# Side-chain changes in a nanobody modelled against holo-[acyl-carrier-protein] synthase

The target was holo-[acyl-carrier-protein] synthase from Planctomycetota.

Target sequence: MTIHRLGTHIVECARIANMIAQHGELFLERVYSIGEIEYCGQQGSPHHLYAARWAAKEAVLKVLMTRKTAGIRWTELEVVVDSDGEPRVVLSGRAKKMAEEIGIDEILLTIAHCRTYATATAISLLEDPSSYAD

Starting nanobody, numbered sequentially along the chain: QVQLAETGGGLVQPGGARTLSCAASESLSDNTIMGWYRQAPGKPRELVAEIDSDGNTKYGDSLKGRFTISRDNAANTVNLQMNNLAPEDTALYYCNAYRIGRGSFDMYWGQGTQVTVSS

In silico complex, binder last:
């Protein structure tokens, strides 16, 4: 595995809360997958969870190394929680095709938040050419 | 302050065709997605089609191949070609534009234009 790119993003939780208040379900449906909405909506105070996923999607877009993120829908950058409770990103659609064209094998993701801010860091890993030796 | 203006609605016979057009009052950024929603009486508003500045499209599931969206970035317009119209296509059609990124989400709606399919 070879490191390709590193991306990080920080967002104010209140800014995401304001977007939700202003635009309602259409904001959620345009930014988040059904699975993300279900996960976040089951929590008593979901705004920081939505903010964390926004930061994650921004960080992931940075490791796709493109000013040309037009054509990638934000729902294609799905943050899921694995069996250990750790966040991961699952790419679909144009985002998946772009990652494949770059040769990205894996995107590592970490998320942190406090009451006021959420942040995420993403690292894209290239498949090591030596792994094809056999 | 972005205003969206729809044209092209009206009465059409079953099996007919119609083109809706939507013009934005000012140039929109290259990360703006434009499209059409519709709402029939007693039904929720649903996606008809959307298109990004690169020409990538998404269509509502019920519309399979009868409708085509296109976009003219220089004119700040989006068009919806509707073919083989049926009474179930009768609805108020809304132009929509939205963008996501750089810590913001912005969304704009037109006033809507009525399409009525009747014998």
């Amino acid at each position: 595995m070879t490191i390709h790119r590193l991306g990080t993003h920080i967002v104010e939780c209140a800014r995401i809360a304001n977007m939700i208040a202003q635009h309602g379900e259409l904001f959620l449906e345009r930014v988040y997958s059904i699975g993300e909405i279900e996960y976040c909506g089951q929590q008593g105070s979901p705004h920081h969870l939505y903010a964390a996923r926004w930061a994650a999607k921004e960080a992931v877009l940075k490791v796709l190394m493109t000013r040309k993120t037009a054509g990638i829908r934000w729902t294609e950058l799905e943050v899921v929680v694995d069996s250990d409770g750790e966040p991961r990103v699952v790419l679909s659609g144009r985002a998946k095709k772009m990652a494949e064209e770059i040769g990205i094998d894996e995107i590592l993701l970490t998320i942190a938040h406090c009451r006021t801010y959420a942040t995420a860091t993403a690292i894209s890993l290239l498949e090591d050419p030596s792994s094809y030796a056999d | 302050q972005v205003q969206l203006a729809e044209t092209g609605g009206g009465l059409v016979q079953p099996g007919g065709a119609r083109t809706l057009s939507c013009a934005a009052s000012e140039s929109l950024s290259d990360n703006t997605i434009m499209g059409w929603y519709r709402q029939a009486p007693g039904k929720p508003r649903e996606l008809v089609a959307e298109i990004d500045s690169d020409g990538n499209t998404k269509y509502g599931d019920s519309l399979k191949g009868r409708f085509t969206i296109s976009r003219d970035n220089a004119a700040n317009t989006v068009n919806l070609q509707m073919n083989n119209l049926a009474p179930e296509d009768t609805a108020l059609y809304y132009c929509n534009a939205y963008r996501i990124g750089r810590g913001s989400f912005d969304m704009y709606w037109g006033q809507g234009t009525q399409v009525t399919v009747s014998s």

All structures were generated by a model, and their effects on binding were predicted by scoring, not measured.

## 1. Positions 33 and 100

Methionine in place of Ile33, with proline in place of Ile100, was computed to be strongly unfavorable relative to the starting design. In CDR3, Ile100 had rested against target Arg30, Val31, Trp54 and Trp74, whereas proline reached only Trp74. Met33 in CDR1 still lay against target Arg73, but the binder shifted and its Asp52 lost a salt bridge to that arginine. Poorer coverage of the hydrophobic patch was a plausible cause, although the changes were not tested separately.

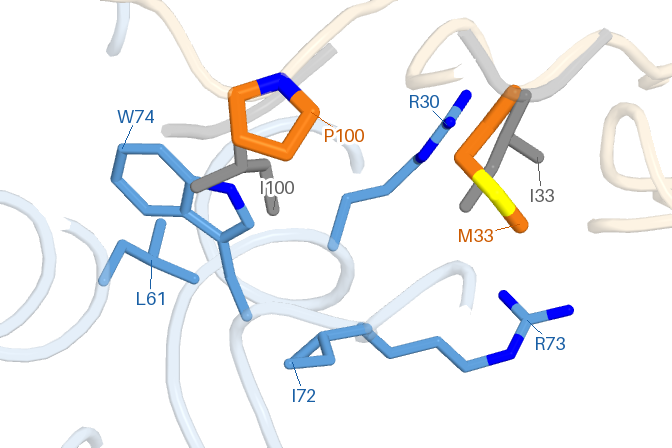
Proline in place of Ile100 and methionine in place of Ile33 near target Arg30, Arg73 and Trp74, with the old binder laid onto the new pose (old side chains gray, new ones orange, target residues blue). Dashes in these pictures mark polar contacts in a single prediction; the text goes by what most predictions agree on, which may be fewer bonds.

## 2. Positions 50 and 98

A variant with arginine in place of Glu50 and phenylalanine in place of Tyr98 was far inferior to the starting design by the score. Glu50 in CDR2 had formed salt bridges with target Arg30 and Arg73, and Tyr98 in CDR3 had leaned on the same Arg30. The variant could not be placed reliably, so its contacts were unknown. Repulsion between the new arginine and those of the target was a reasonable inference.

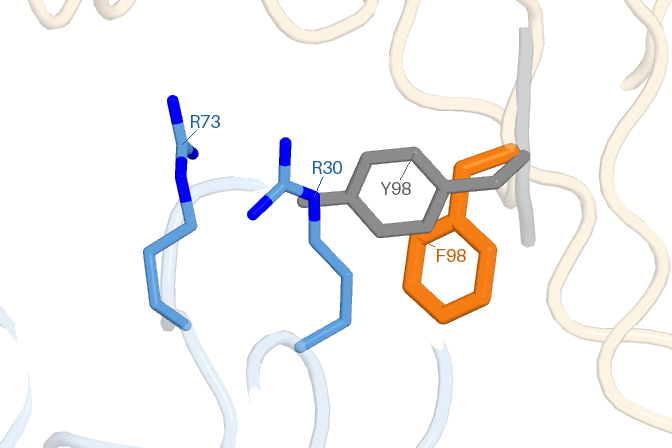
Phenylalanine in place of Tyr98 near target Arg30 and Arg73, with the variant laid onto the earlier pose.

## 3. Position 105

Isoleucine in place of Phe105 was disfavored by the calculation, and the starting design remained the running best. The CDR3 phenyl ring had fitted against target Met19, His23, Phe27, Arg30 and Val31, of which isoleucine retained Met19 and Phe27. Salt bridges from binder Glu50 to target Arg30 and from binder Asp52 to target Arg73 also disappeared. A smaller, branched side chain apparently could not span this helical surface as the ring had.

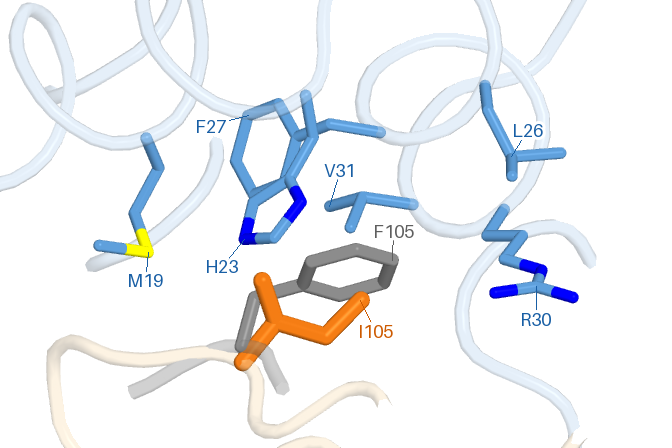
Isoleucine in place of Phe105 beside target Met19, His23, Phe27, Arg30 and Val31.

## 4. Position 103

Asparagine in place of Gly103 was computed to be favorable, and this variant became the running best. Glycine had offered only a backbone hydrogen bond to target Arg15. Asparagine kept it, added another from its backbone to target Glu58, and touched target Val11. Its side chain also hydrogen-bonded to target His9, Trp54 and the backbone of Ile10.

An amide can both donate and accept hydrogen bonds, which probably suited these partners. The gains seemed to outweigh losses elsewhere, including the salt bridge from binder Glu50 to target Arg30.

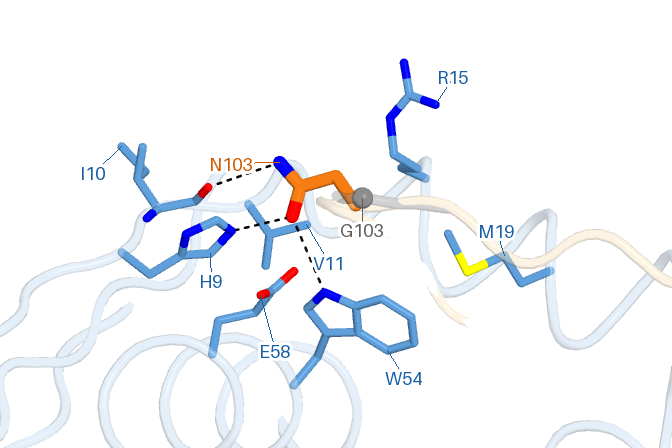
Asparagine in place of Gly103 among target His9, Ile10, Val11, Arg15, Trp54 and Glu58.

## 5. Position 101

Serine in place of Gly101 was about level with the running best by the score and was not kept. Both residues merely grazed target Trp54 and Glu58, so the added hydroxyl found no evident partner. Elsewhere, gains and losses may have cancelled: binder Glu50 recovered its salt bridge to target Arg30, for example, while binder Asn103 lost its bond to the target Ile10 backbone.

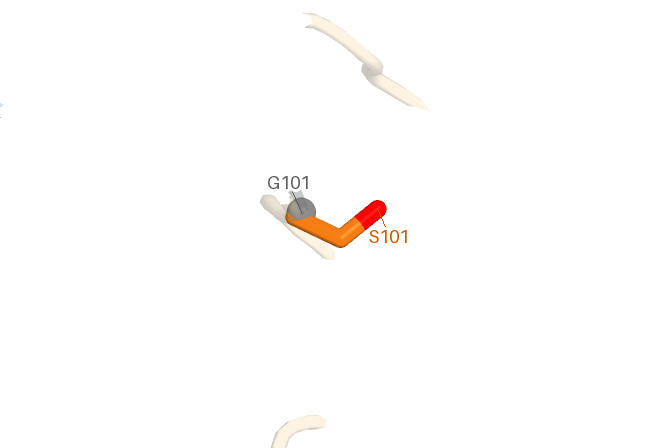
Serine in place of Gly101, with no target residue near enough to be drawn.

## 6. Positions 102 and 104

Lysine in place of Arg102, combined with threonine in place of Ser104, was computed to be roughly neutral, leaving the running best unchanged. Lysine lay against target His9 as arginine had. Threonine, like serine, only brushed target Met19 and Trp54, with a further faint contact to Arg15. These conservative CDR3 changes preserved charge and polarity, consistent with the similar result.

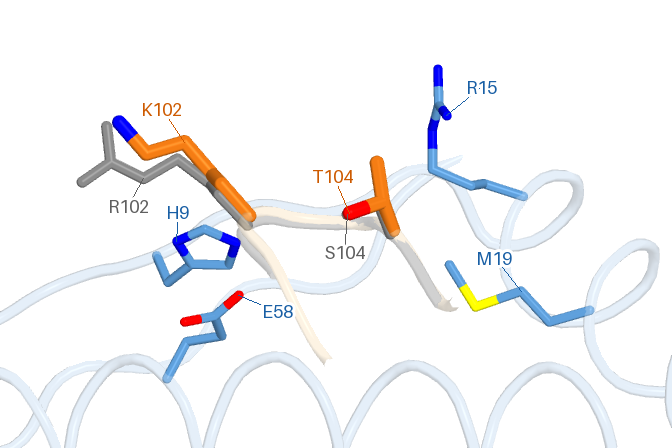
Lysine in place of Arg102 and threonine in place of Ser104 near target His9, Arg15, Met19 and Glu58.

## 7. Position 103

The calculation strongly disfavored valine in place of Asn103. Valine touched target Val11 and Arg15 and kept the backbone hydrogen bond to Arg15, but the bonds to target His9, Ile10, Trp54 and Glu58 were gone. Because valine is similar in size to asparagine but nonpolar, this isolated change suggested that the site rewarded hydrogen bonding more than the filling of space.

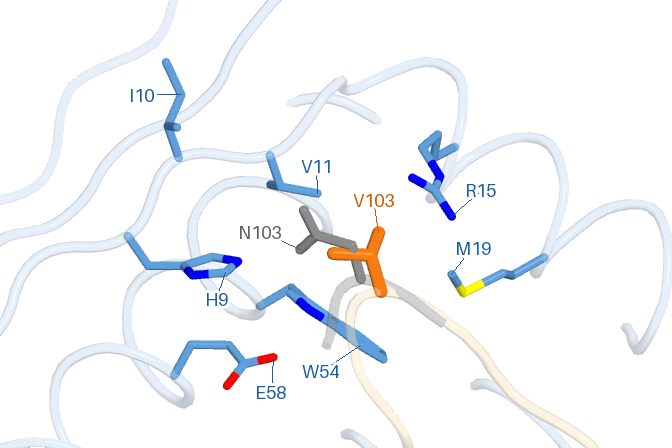
Valine in place of Asn103 among target His9, Ile10, Val11, Arg15, Trp54 and Glu58.

## 8. Positions 104 and 105

With threonine in place of Ser104 and tyrosine in place of Phe105, the variant was superior by the score, and both changes entered the running best. Binder position 104 remained peripheral. Tyrosine preserved the ring contacts with target Met19, His23, Phe27 and Arg30, gave up Val31, and added a hydrogen bond to Arg30. These contacts pointed to tyrosine as the likelier contributor, although it was never tested alone.

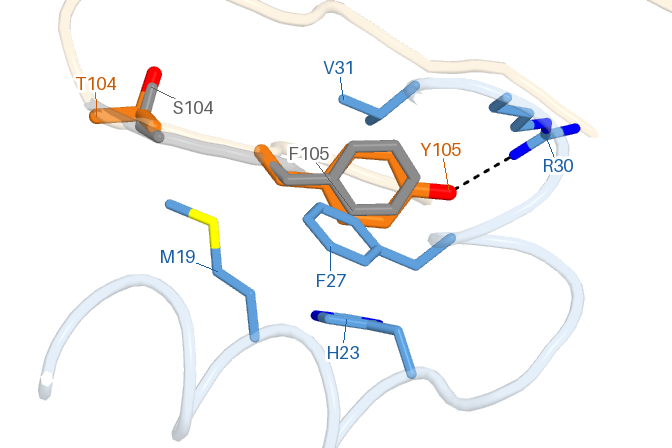
Tyrosine in place of Phe105 and threonine in place of Ser104 with target Met19, His23, Phe27, Arg30 and Val31.

## 9. Positions 56 and 105

Phenylalanine in place of Asn56, together with arginine in place of Tyr105, was computed to be highly unfavorable. Asn56 in CDR2 had hydrogen-bonded to target Arg94, which a phenyl side chain cannot do. Arginine at 105 removed the ring that had covered target Met19, His23 and Phe27, and would have brought positive charge near target Arg30. Either change might have been responsible, and no dependable pose emerged to distinguish them.

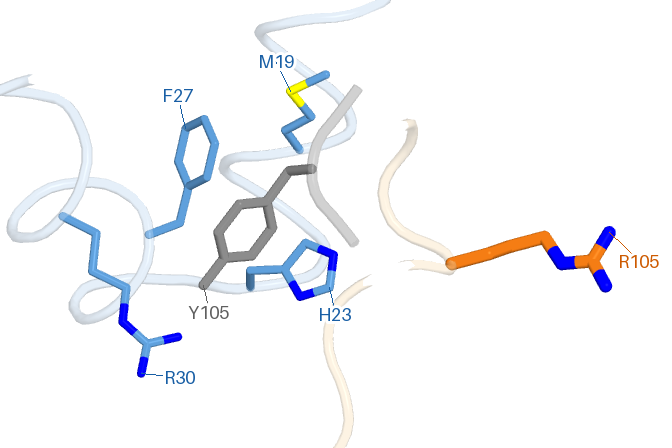
Arginine in place of Tyr105 near target Met19, His23, Phe27 and Arg30, with the variant laid onto the earlier pose.

## 10. Positions 98 and 103

The pairing of glutamine in place of Tyr98 and lysine in place of Asn103 was far inferior to the running best by the score. Glutamine exchanged packing against target Arg30 for a hydrogen bond. Lysine retained only contact with target His9 and the backbone bond to target Arg15, and binder Glu50 lost its salt bridge to target Arg73. As with valine, loss of the asparagine network probably contributed, though its share could not be separated.

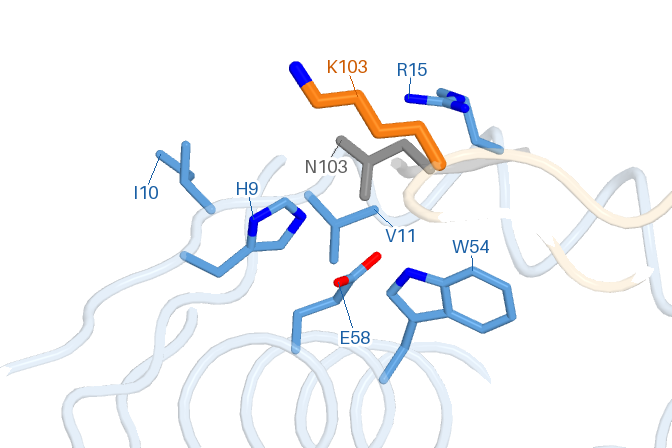
Lysine in place of Asn103 among target His9, Ile10, Val11, Arg15, Trp54 and Glu58.

## 11. Positions 31 and 107

Aspartate in place of both Asn31 and Met107 was favored by the calculation, and the pair was carried into the running best. Position 31 in CDR1 only skimmed target Thr69 before and after. Met107 in CDR3 had made marginal contact with target His23 and Arg30, whereas Asp107 formed a salt bridge to that arginine as binder Glu50 lost its own. The new charge pair was the most visible explanation, but a contribution from binder Asp31 could not be excluded.

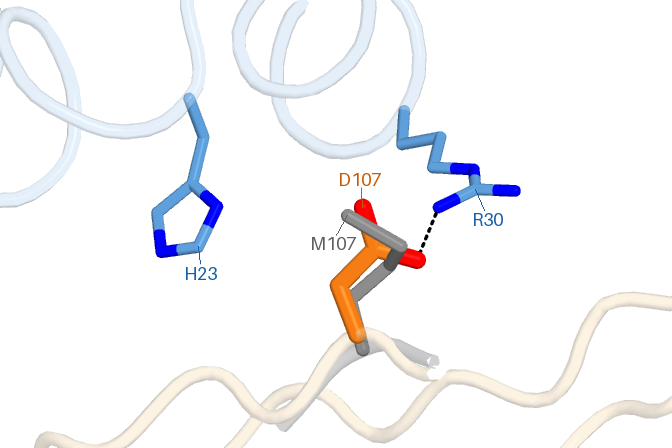
Aspartate in place of Met107 beside target His23 and Arg30.

## 12. Positions 50 and 57

Lysine in place of Glu50, with isoleucine in place of Thr57, was heavily disfavored by the calculation. Glu50 had lain against target Arg73 and formed a salt bridge with it, while Thr57 had scarcely reached it. The model found no trustworthy arrangement for the variant. This echoed the result with arginine at position 50 and suggested that positive charge was poorly tolerated there, although each variant carried a second change.

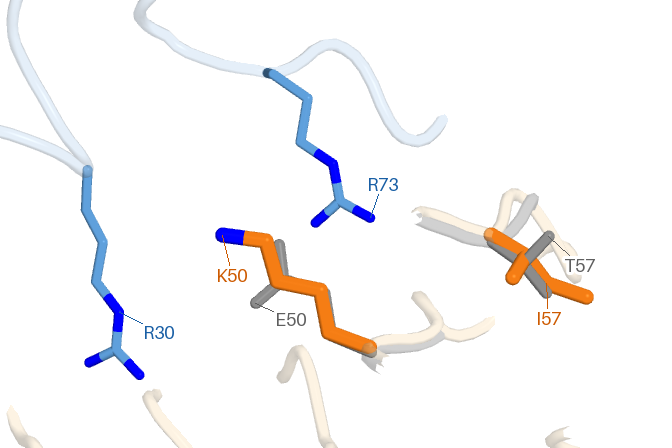
Lysine in place of Glu50 and isoleucine in place of Thr57 near target Arg30 and Arg73, with the variant laid onto the earlier pose.

## 13. Positions 98 and 101

Histidine in place of Tyr98 and asparagine in place of Gly101 were together computed to be unfavorable. Histidine maintained the packing against target Arg30 and added a hydrogen bond to it. Asparagine grazed only target Glu58, where glycine had also brushed Trp54 and Trp74. The contacts did not explain the decline; a smaller ring or a less flexible CDR3 were possible reasons.

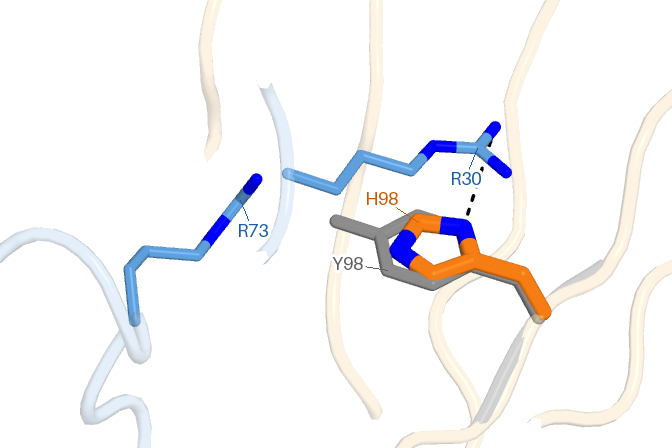
Histidine in place of Tyr98 near target Arg30 and Arg73.

## 14. Positions 54 and 98

A variant carrying serine in place of Asp54 and leucine in place of Tyr98 was inferior to the running best by the score. Asp54 in CDR2 had lightly touched target Lys68, Ala70 and Gly71, and serine brushed only Ala70. Leucine still met target Arg30, but binder Ile100 lost contact with target Arg30 and Val31. The tyrosine may have helped to organize the neighboring packing, though this pair did not isolate its role.

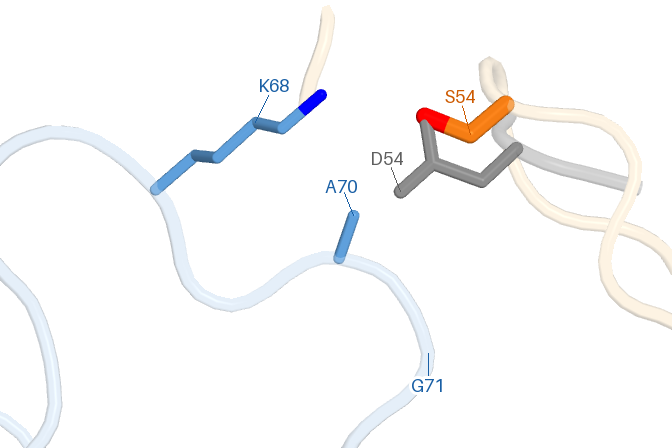
Serine in place of Asp54 beside target Lys68, Ala70 and Gly71.

## 15. Positions 54 and 58

The calculation neither clearly favored nor disfavored tryptophan in place of Asp54 with asparagine in place of Lys58, so the running best stood. Tryptophan settled against target Ala70 and Gly71, which aspartate had only skimmed, while binder position 58 stayed at the fringe of target Arg73. The added loop contact brought no net predicted benefit, perhaps because binder Ile100 lost its contact with target Arg30 and binder Arg102 its backbone bond to target Glu58.

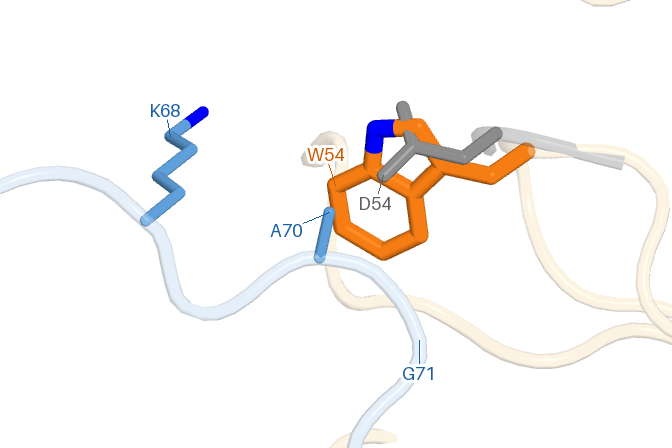
Tryptophan in place of Asp54 beside target Lys68, Ala70 and Gly71.

## 16. Positions 30 and 98

Serine in place of binder Asp30, with alanine in place of Tyr98, was computed to be very unfavorable. Asp30 had made no consistent contact, and serine hardly reached target Thr69. Alanine still touched target Arg30, but binder Ile100 again lost target Arg30 and Val31. Removal of the aromatic ring was a plausible cause, although loss of a negative charge from CDR1 could also have mattered.

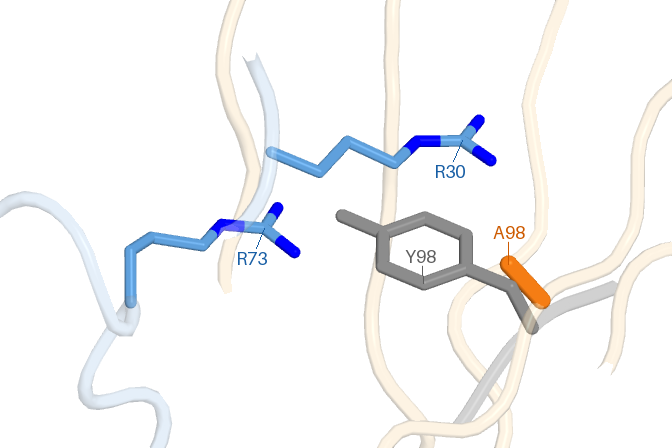
Alanine in place of Tyr98 near target Arg30 and Arg73.

## The final design and the target's preferences

The best design overall was variant 11, which was far superior to the starting nanobody by the score and had a confidently predicted interface. It differed from the start by Asp31, Asn103, Thr104, Tyr105 and Asp107.

Final sequence: QVQLAETGGGLVQPGGARTLSCAASESLSDDTIMGWYRQAPGKPRELVAEIDSDGNTKYGDSLKGRFTISRDNAANTVNLQMNNLAPEDTALYYCNAYRIGRNTYDDYWGQGTQVTVSS

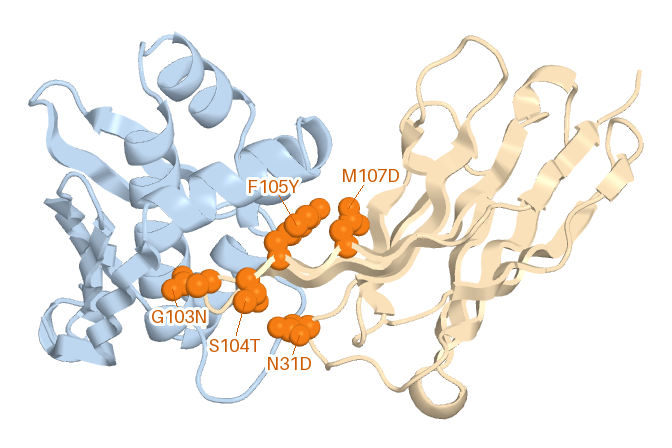
The whole final complex, with the target pale blue, the binder pale orange and the side chains that differ from the start as orange spheres.

The predictions favored an interface carried mainly by CDR3. Single changes gave the clearest support to asparagine at binder position 103, hydrogen-bonded among target His9, Ile10, Arg15, Trp54 and Glu58, and to an aromatic ring at 105, spread over target Met19, His23, Phe27 and Arg30. Tyrosine there also offered a hydrogen bond. Hydrophobic Ile100 covered target Val31, Trp54 and Trp74, while framework Tyr37 and Trp109 lay against target Leu26.

Around the target's arginines, the calculation favored designs with acidic and aromatic partners: binder Glu50 for Arg73, and binder Asp107 and Tyr98 for Arg30. Every variant that replaced Tyr98 was disfavored, though always alongside another change.

The predictions argued against valine or lysine at binder position 103 and loss of the ring at 105 and, on the evidence of paired changes, against positive charge at 50 and proline at 100. Binder positions 54, 58, 101, 102 and 104 each accepted some change with little computed effect.